The target was a bacterial protein of the nuclear transport factor 2 family.

Target sequence: MRVLLVALFFLTITDVSSAQAVSSGFQTEITAFNRRLEDATKRMNNADVMSLWADEGISLLPSTNPLVGKAAIAAFLDRVTAQLQNAKMEKFELQCSPAEGDGNWASEWCDEHQVVSLPGGKPPFDGRGGVPDLLCRWMS

Starting minibinder sequence: MYRFRPYELNDGSTIFVVVAEEDVEEVERRIRELGEPDKVKRYLRENGLFYFHVPRVDDLEEAFEIALFFALLL

Predicted starting complex, target first:
């Protein structure tokens, strides 16, 4: 059983308040997915990160067309990683709300904390994000 | 089309927000009106908007590029 990241299009889920907490079994799968995402991102392992994306996932870039599809997102991540070869992810942590949805789809809000060491004696990059995730359950 | 826009907050920190083009003016207005980091983050979360908040930066273009990269490493 797998959970895949679908949410990098920002859904206007206008009726989130009517969604139910997911089952305890689905929440367990989502928690494990979040740990896998956390681990892969901290290691800056693009292949592992991409393994968590749905084939039809969408990533939004500022001032450009959205990256549509897993292959386009993977190519972009490879360019980014090449530009950041001497940077190191010192910390990447996710803390997510209990998920809400149905038996096949869920949404969650995650707070993230990233600390990245930079070359050349620069101060580390230290940022905190808020991410709306849309998740799809795979039946394998 | 979505934009990844920086906004300066009352404490001198910067928040980057992914926002749909048609919403850019309204989101900017609300961020300026609220001003305080915790109020802005609450507003963004309530509206389902991805953000990345960083402390004061000396080089906004470098911070933007780093925020863009790490937003997309996820």
């Amino acid at each position: 059983m797998r959970v895949l990241l679908v949410a990098l299009f920002f859904l206007t889920i206008t009726d989130v308040s009517s969604a139910q907490a997911v089952s305890s079994g689905f929440q367990t799968e989502i928690t494990a997915f979040n740990r896998r995402l956390e681990d892969a991102t901290k290691r800056m392992n693009n292949a592992d990160v991409m393994s968590l994306w749905a084939d039809e996932g969408i990533s939004l870039l500022p001032s450009t067309n959205p990256l549509v599809g897993k292959a386009a997102i993977a190519a972009f991540l490879d360019r980014v990683t090449a530009q950041l070869q001497n940077a190191k992810m010192e910390k990447f942590e996710l803390q997510c709300s209990p998920a809400e949805g149905d038996g096949n789809w869920a949404s969650e809000w995650c707070d993230e904390h990233q600390v990245v060491s930079l070359p050349g004696g620069k101060p580390p990059f230290d940022g905190r994000g808020g991410v709306p995730d849309l998740l799809c359950r795979w039946m394998s | 089309m979505y934009r990844f826009r920086p906004y300066e907050l009352n404490d001198g920190s910067t928040i980057f927000v992914v926002v749909a083009e048609e919403d850019v003016e309204e989101v900017e207005r609300r961020i300026r009106e609220l001003g305080e980091p915790d109020k802005v983050k609450r507003y963004l979360r309530e509206n389902g908007l991805f953000y990345f908040h960083v402390p004061r930066v000396d080089d906004l273009e470098e911070a933007f590029e780093i925020a863009l990269f790490f937003a997309l490493l996820l």

All structures and outcomes described here were predicted by computation, and none was measured in an experiment.

In the first step, the R3N variant was predicted to bind about as strongly as the starting design. Binder R3, in the first strand, only grazed target P62 and S63, and the shorter asparagine grazed P62 alone. The arginine and its charge apparently contributed little, and the starting design remained the current lead.

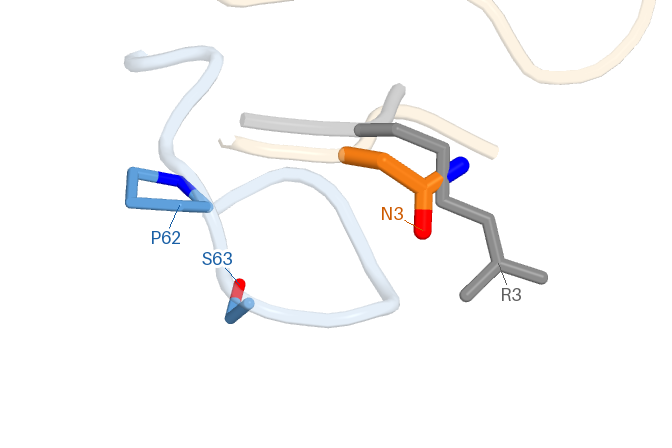
R3N beside target P62 and S63, with the old side chain in gray, the new one in orange and target residues in blue. Here and below, any dashes link polar atoms that lie close in one sampled model; the text goes by what most predictions agree on, which may be fewer bonds.

For F69Y, predicted binding was essentially unchanged from the current lead. Binder F69, in the third helix, lay against target V80 and L84. Tyrosine kept both contacts, added target L77 and formed a hydrogen bond to target N46, while binder A63 settled against target F125. A new hydrogen bond must repay the cost of stripping water from both partners, which may explain the lack of gain. The mutation was not kept.

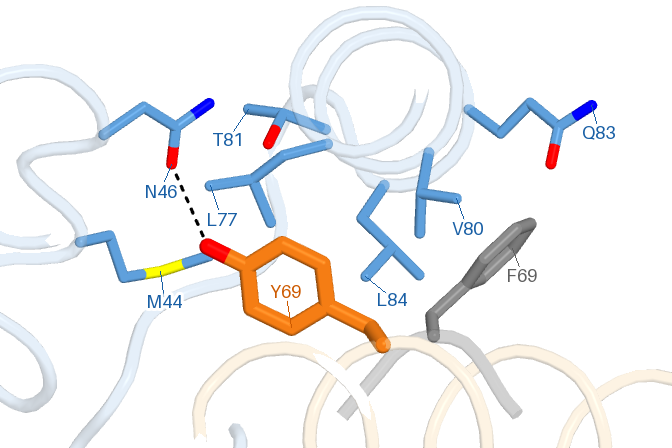
F69Y with target N46, L77, V80 and L84 among its neighbors.

The next step examined F50M/L73V, which enhanced predicted binding. At binder loop position 50, phenylalanine had contacted target V131, whereas the flexible methionine also reached target L8 and F9. In the third helix, the change from leucine to valine traded a contact with target L77 for contacts with T41 and V49. Either hydrophobic side chain might have fitted better, and their effects could not be separated. The double mutant became the current lead.

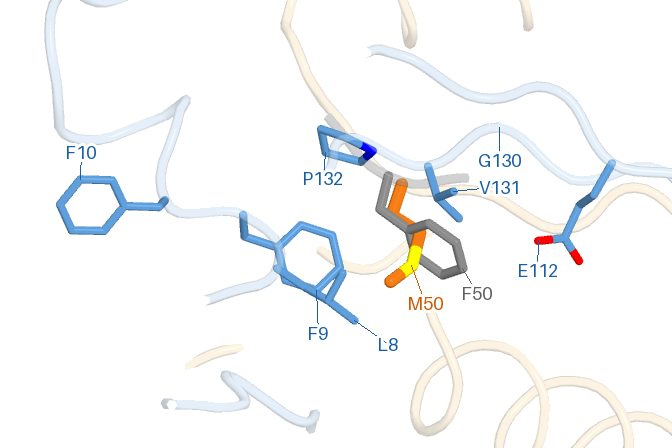
F50M near target L8, F9 and V131.

When A63E/F70L was introduced, modelled binding held steady. Both positions lay in the binder's third helix. A63 had brushed target F125, and glutamate found no lasting partner. F70 had nestled among target T41, M89, F92, Q114 and V116, whereas leucine met V80. The binder shifted on the target, losing the contacts of its M1 and Y2 with target S63 and the salt bridge from its E62 to target K122. The contacts did not explain why these losses cost so little. Neither mutation was retained.

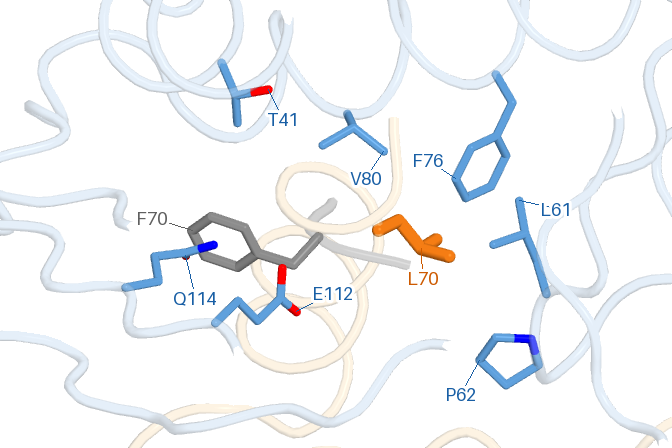
F70L with target residues including T41, V80 and Q114.

Introduced into the current lead, R3M/V73H produced no net change in predicted binding. Methionine at binder position 3 barely reached target P62. Histidine at position 73 preserved the valine's contacts with target T41 and V49 and added L77. Its polar ring seemed to be accommodated without offering an advantage, and the pair was set aside.

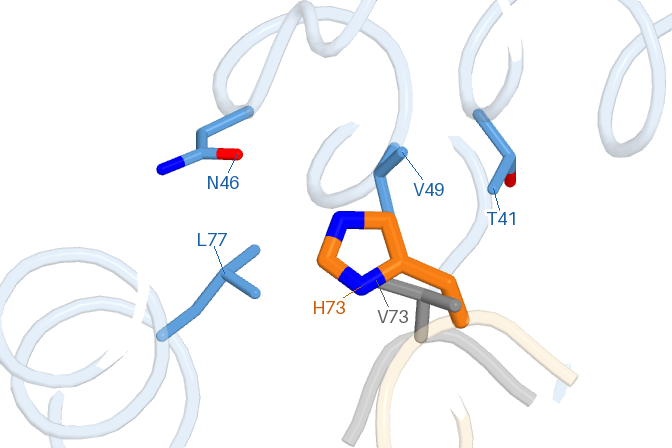
V73H among target T41, N46, V49 and L77.

The F70A variant kept roughly the predicted strength of the current lead. Removing the ring gave up packing against target T41, M89, F92, Q114 and V116, and alanine only skimmed E112 and Q114. Elsewhere, binder I66 gained a contact with target V116, and binder F69 with target M44. These neighbors may have compensated, illustrating that a residue with many contacts need not be essential. The current lead retained F70.

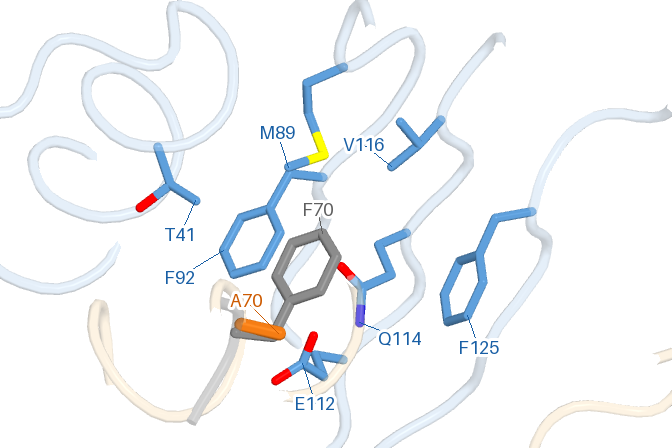
F70A facing target M89, F92, E112, Q114 and V116.

F69Y was then tested in the design carrying M50 and V73, and predicted binding improved. Here phenylalanine contacted target L77 and L84, and tyrosine extended that patch to T81 and M89, without the hydrogen bond to N46 seen earlier. Broader packing was a plausible cause. Since the same mutation had been neutral in the starting design, its value apparently depended on context, perhaps on binder position 73, one helical turn away. F69Y was carried forward.

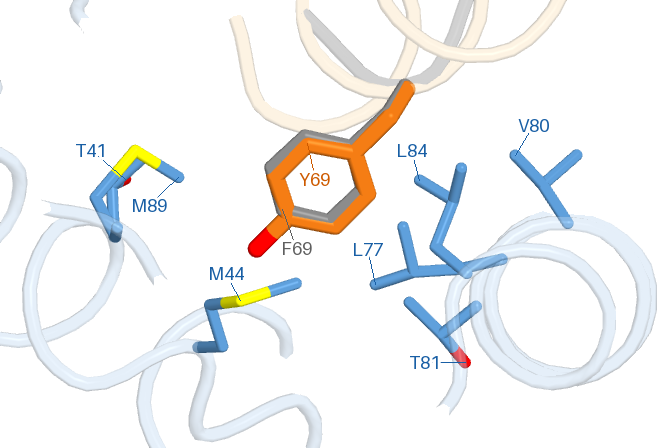
F69Y against target L77, T81, L84 and M89.

The following step examined R45H/V73L, which greatly diminished predicted binding. At binder position 45, in the second helix, histidine lay against target W109 as arginine had. Leucine at position 73 contacted target T41 in place of V49 and L77. The binder moved, and its Y2 lost a backbone hydrogen bond to target S63. The longer leucine may have fitted poorly, consistent with the earlier gain from F50M/L73V, but loss of the arginine could also have mattered. Both mutations were discarded.

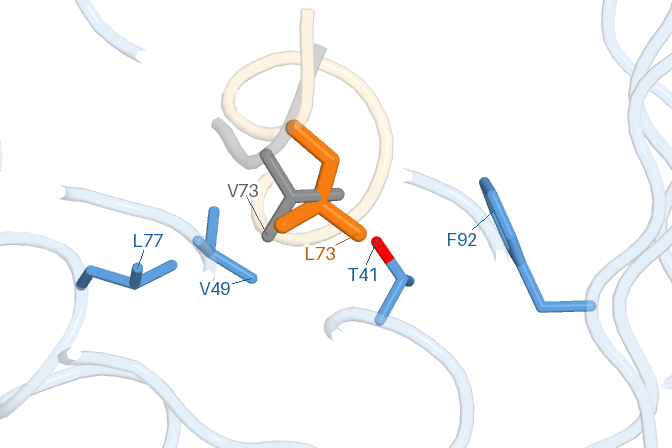
V73L with target T41, V49, L77 and F92.

With L68G, modelled binding became much looser. Binder L68, in the third helix, had covered a nonpolar patch formed by target P62, F76 and V80. Glycine made only glancing contact with target L61, P62 and S63, and binder M1 and Y2 lost their hold around target L60 and S63. Glycine both removes hydrophobic surface and tends to destabilize helices, and either effect could have contributed. L68 stayed.

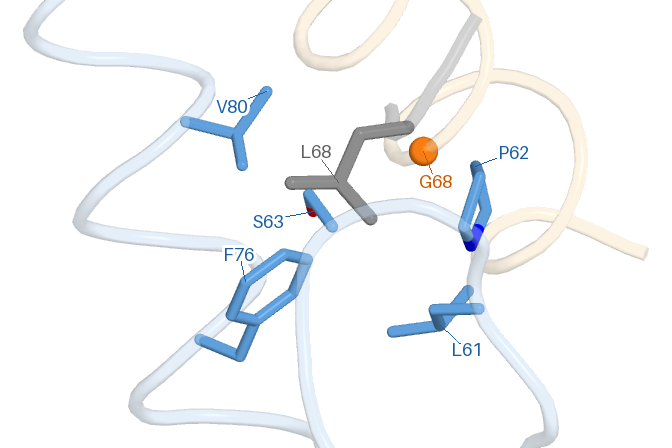
L68G opposite target P62, F76 and V80.

Placed in the current lead, A63D produced a loss in predicted binding. The binder's alanine had rested on target F125, whereas aspartate formed a salt bridge with target K122. Binder E62 also lost its contact with target L118. The ion pair probably did not make up for the lost packing. Charge alone was an incomplete explanation, because glutamate had been tolerated here, albeit alongside F70L in a shifted complex. Alanine was retained.

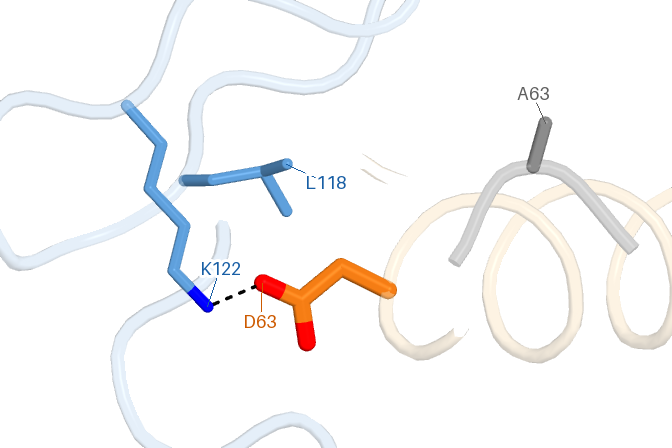
A63D near target L118 and K122, with the previous binder superimposed on the new pose.

The F4L/F70V variant approximately matched the predicted strength of the current lead. Binder F4, in the first strand, had touched target P62, but leucine made no stable contact. Valine at position 70 kept only target F92 and Q114 from the phenylalanine's partners. Meanwhile, binder E65 gained a contact with target L84, and binder Y69 a hydrogen bond to target N46. Neither of the replaced rings appeared indispensable, but the pair was not adopted.

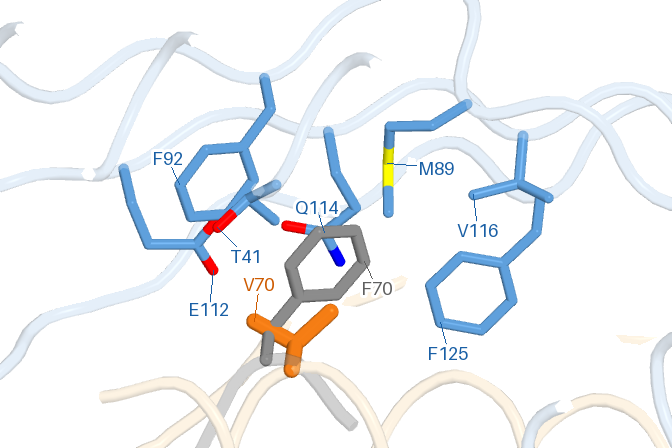
F70V among target T41, M89, F92, Q114 and V116.

For M50F/A63I, predicted binding was far weaker than that of the current lead. Phenylalanine at binder position 50 kept target V131 but exchanged L8 for A7 and G130. Isoleucine at position 63 still contacted target F125. Restoring the rigid ring, or crowding a site suited to alanine, might have been responsible, although the contacts revealed no clear cause for so large a loss. Neither mutation went forward.

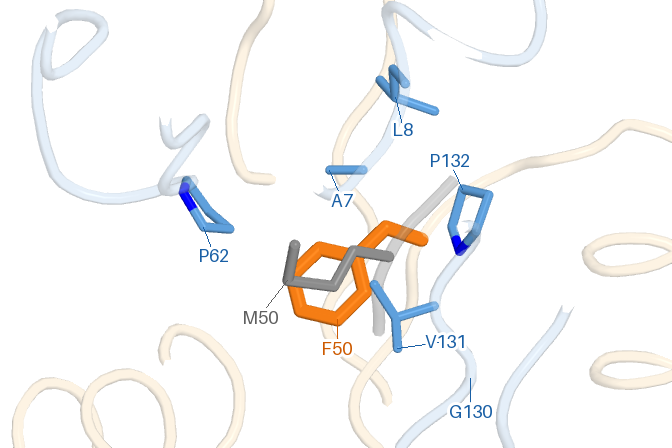
M50F beside target A7, L8, G130 and V131.

Y51T was examined next, and it sharply reduced predicted binding. Binder Y51, in the third strand, formed a backbone hydrogen bond with target G130 and lay across target W109, G129 and G130. Threonine preserved the hydrogen bond but lost the packing, and binder M50 lost target L8. Glycines leave a strand's surface open to a broad, flat side chain, and threonine was probably too small to cover it and reach the tryptophan. Y51 was kept.

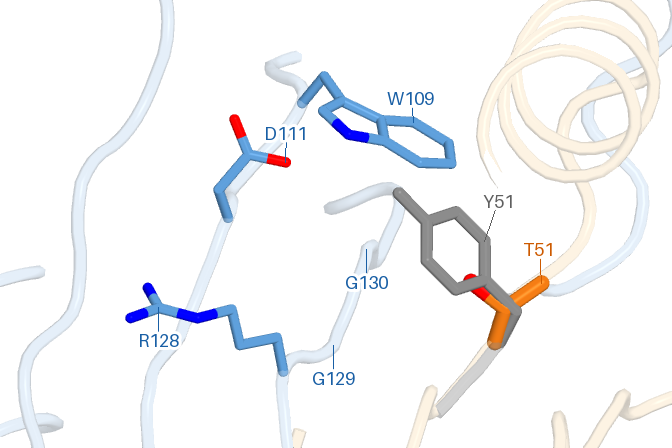
Y51T with target W109, G129 and G130.

Introducing Y51A/F52T gave looser binding in the model. Alanine at binder position 51 likewise kept only the backbone hydrogen bond. At neighboring position 52, threonine contacted target G127 instead of G129 and V131. The loss again fitted a role for the tyrosine ring. It was milder than with Y51T, possibly because binder R45 gained a salt bridge to target D111, though the effect of F52T was not isolated. The current lead stood.

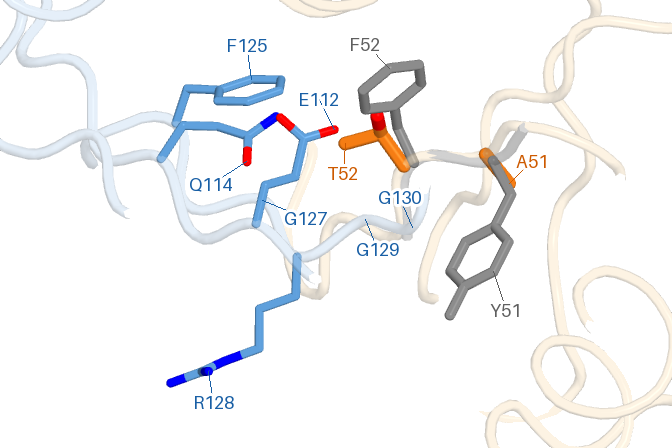
Y51A/F52T along target G127, R128, G129 and G130.

Added to the current lead, E65L produced a gain in predicted binding. Binder E65, in the third helix, had made only marginal contact with target V80, Q83 and L84. Leucine packed against Q83 and L84. A nonpolar side chain that favors helices probably suited this largely hydrophobic stretch of target helix better than a carboxylate did. E65L joined the current lead.

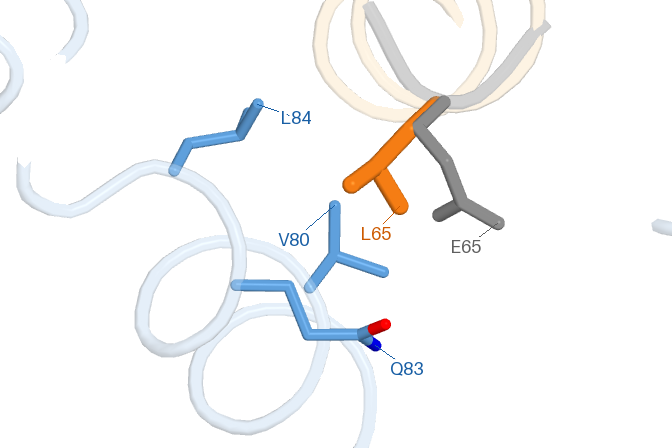
E65L next to target V80, Q83 and L84.

The interaction made by the F4L/R56E variant gained predicted strength over the current lead. Leucine at binder position 4 gave up the contact with target P62, while glutamate at loop position 56 lay against target P123, as arginine had. Binder F52 moved from target G129 and V131 to E112. A negative charge might have been more welcome near the target loop bearing K122, but glutamate formed no salt bridge, and the contacts did not establish which mutation helped. Both were carried forward.

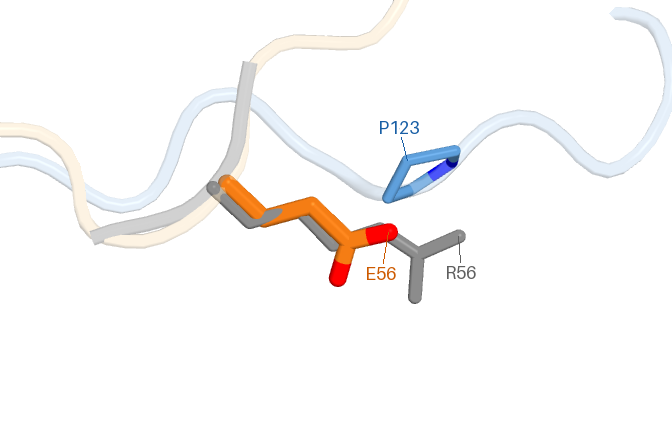
R56E beside target P123.

For E62Q/F70A, predicted binding was about the same as for the current lead. Glutamine at binder position 62, in the third helix, kept the contact with target L118 but lost the salt bridge to target K122, which paired with binder D59 instead. Alanine at position 70 only grazed target Q114, and binder Y69 gained a hydrogen bond to target N46. Such substitute interactions may have offset the losses. The pair was not retained.

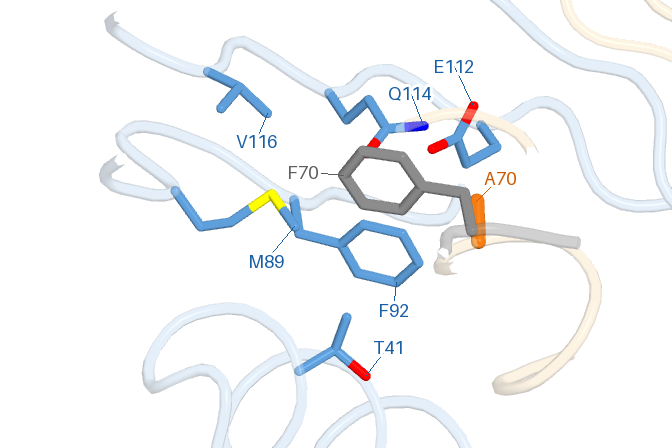
F70A with target T41, M89, F92, Q114 and V116.

A further step examined V73T, which diminished predicted binding. Threonine resembles valine in shape and contacted the same target residues, V49 and L77, but it replaced a methyl group with a hydroxyl. Holding that hydroxyl against nonpolar side chains probably carried a cost. Histidine had been tolerated here in an earlier design, alongside R3M, so the penalty may have reflected the placement of the polar group more than polarity itself. V73 was retained.

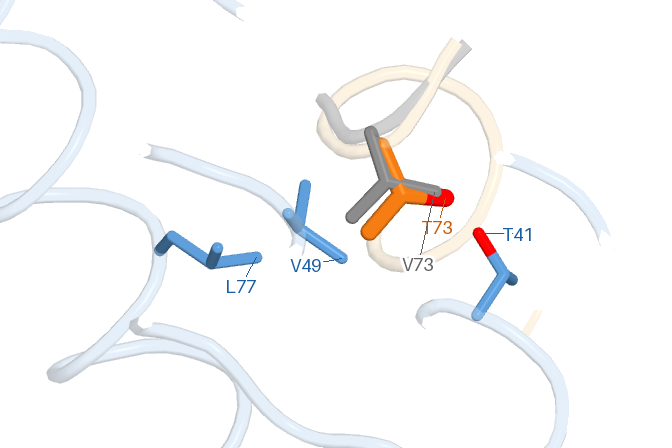
V73T among target T41, V49 and L77.

The best design overall carried F4L/F50M/R56E/E65L/F69Y/L73V. It was predicted to bind far better than the starting design, and its interface was modelled with confidence.

Final sequence: MYRLRPYELNDGSTIFVVVAEEDVEEVERRIRELGEPDKVKRYLRENGLMYFHVPEVDDLEEAFLIALYFALVL

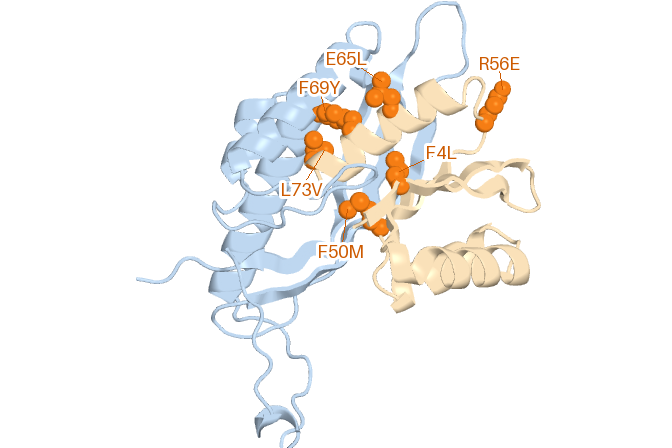
The final complex, with the target in pale blue, the binder in pale orange and the side chains that differ from the start as orange spheres.

Taken together, the predictions favored a binder that engaged this target with both a strand and a hydrophobic helix face. In the third strand, binder Y51 and H53 made backbone hydrogen bonds to target G130 and R128, and position 51 called for a large aromatic side chain against target W109. Along the third helix, the preferred residues were leucine at 65 and 68 and tyrosine at 69, covering the target helix from F76 to L84. Small nonpolar side chains completed that face, with alanine at binder position 63 against target F125 and valine at 73 against target V49 and L77. Binder M50, L4 and E56 were also favored, but only as members of paired mutations.

The predictions argued against glycine at binder position 68, small residues at 51, aspartate at 63 and threonine at 73, as well as the combinations R45H/V73L and M50F/A63I. Binder positions 3 and 70 tolerated every replacement tried, despite the extensive contacts of F70. On the whole, they rewarded well-fitted nonpolar packing more reliably than an added hydrogen bond or salt bridge.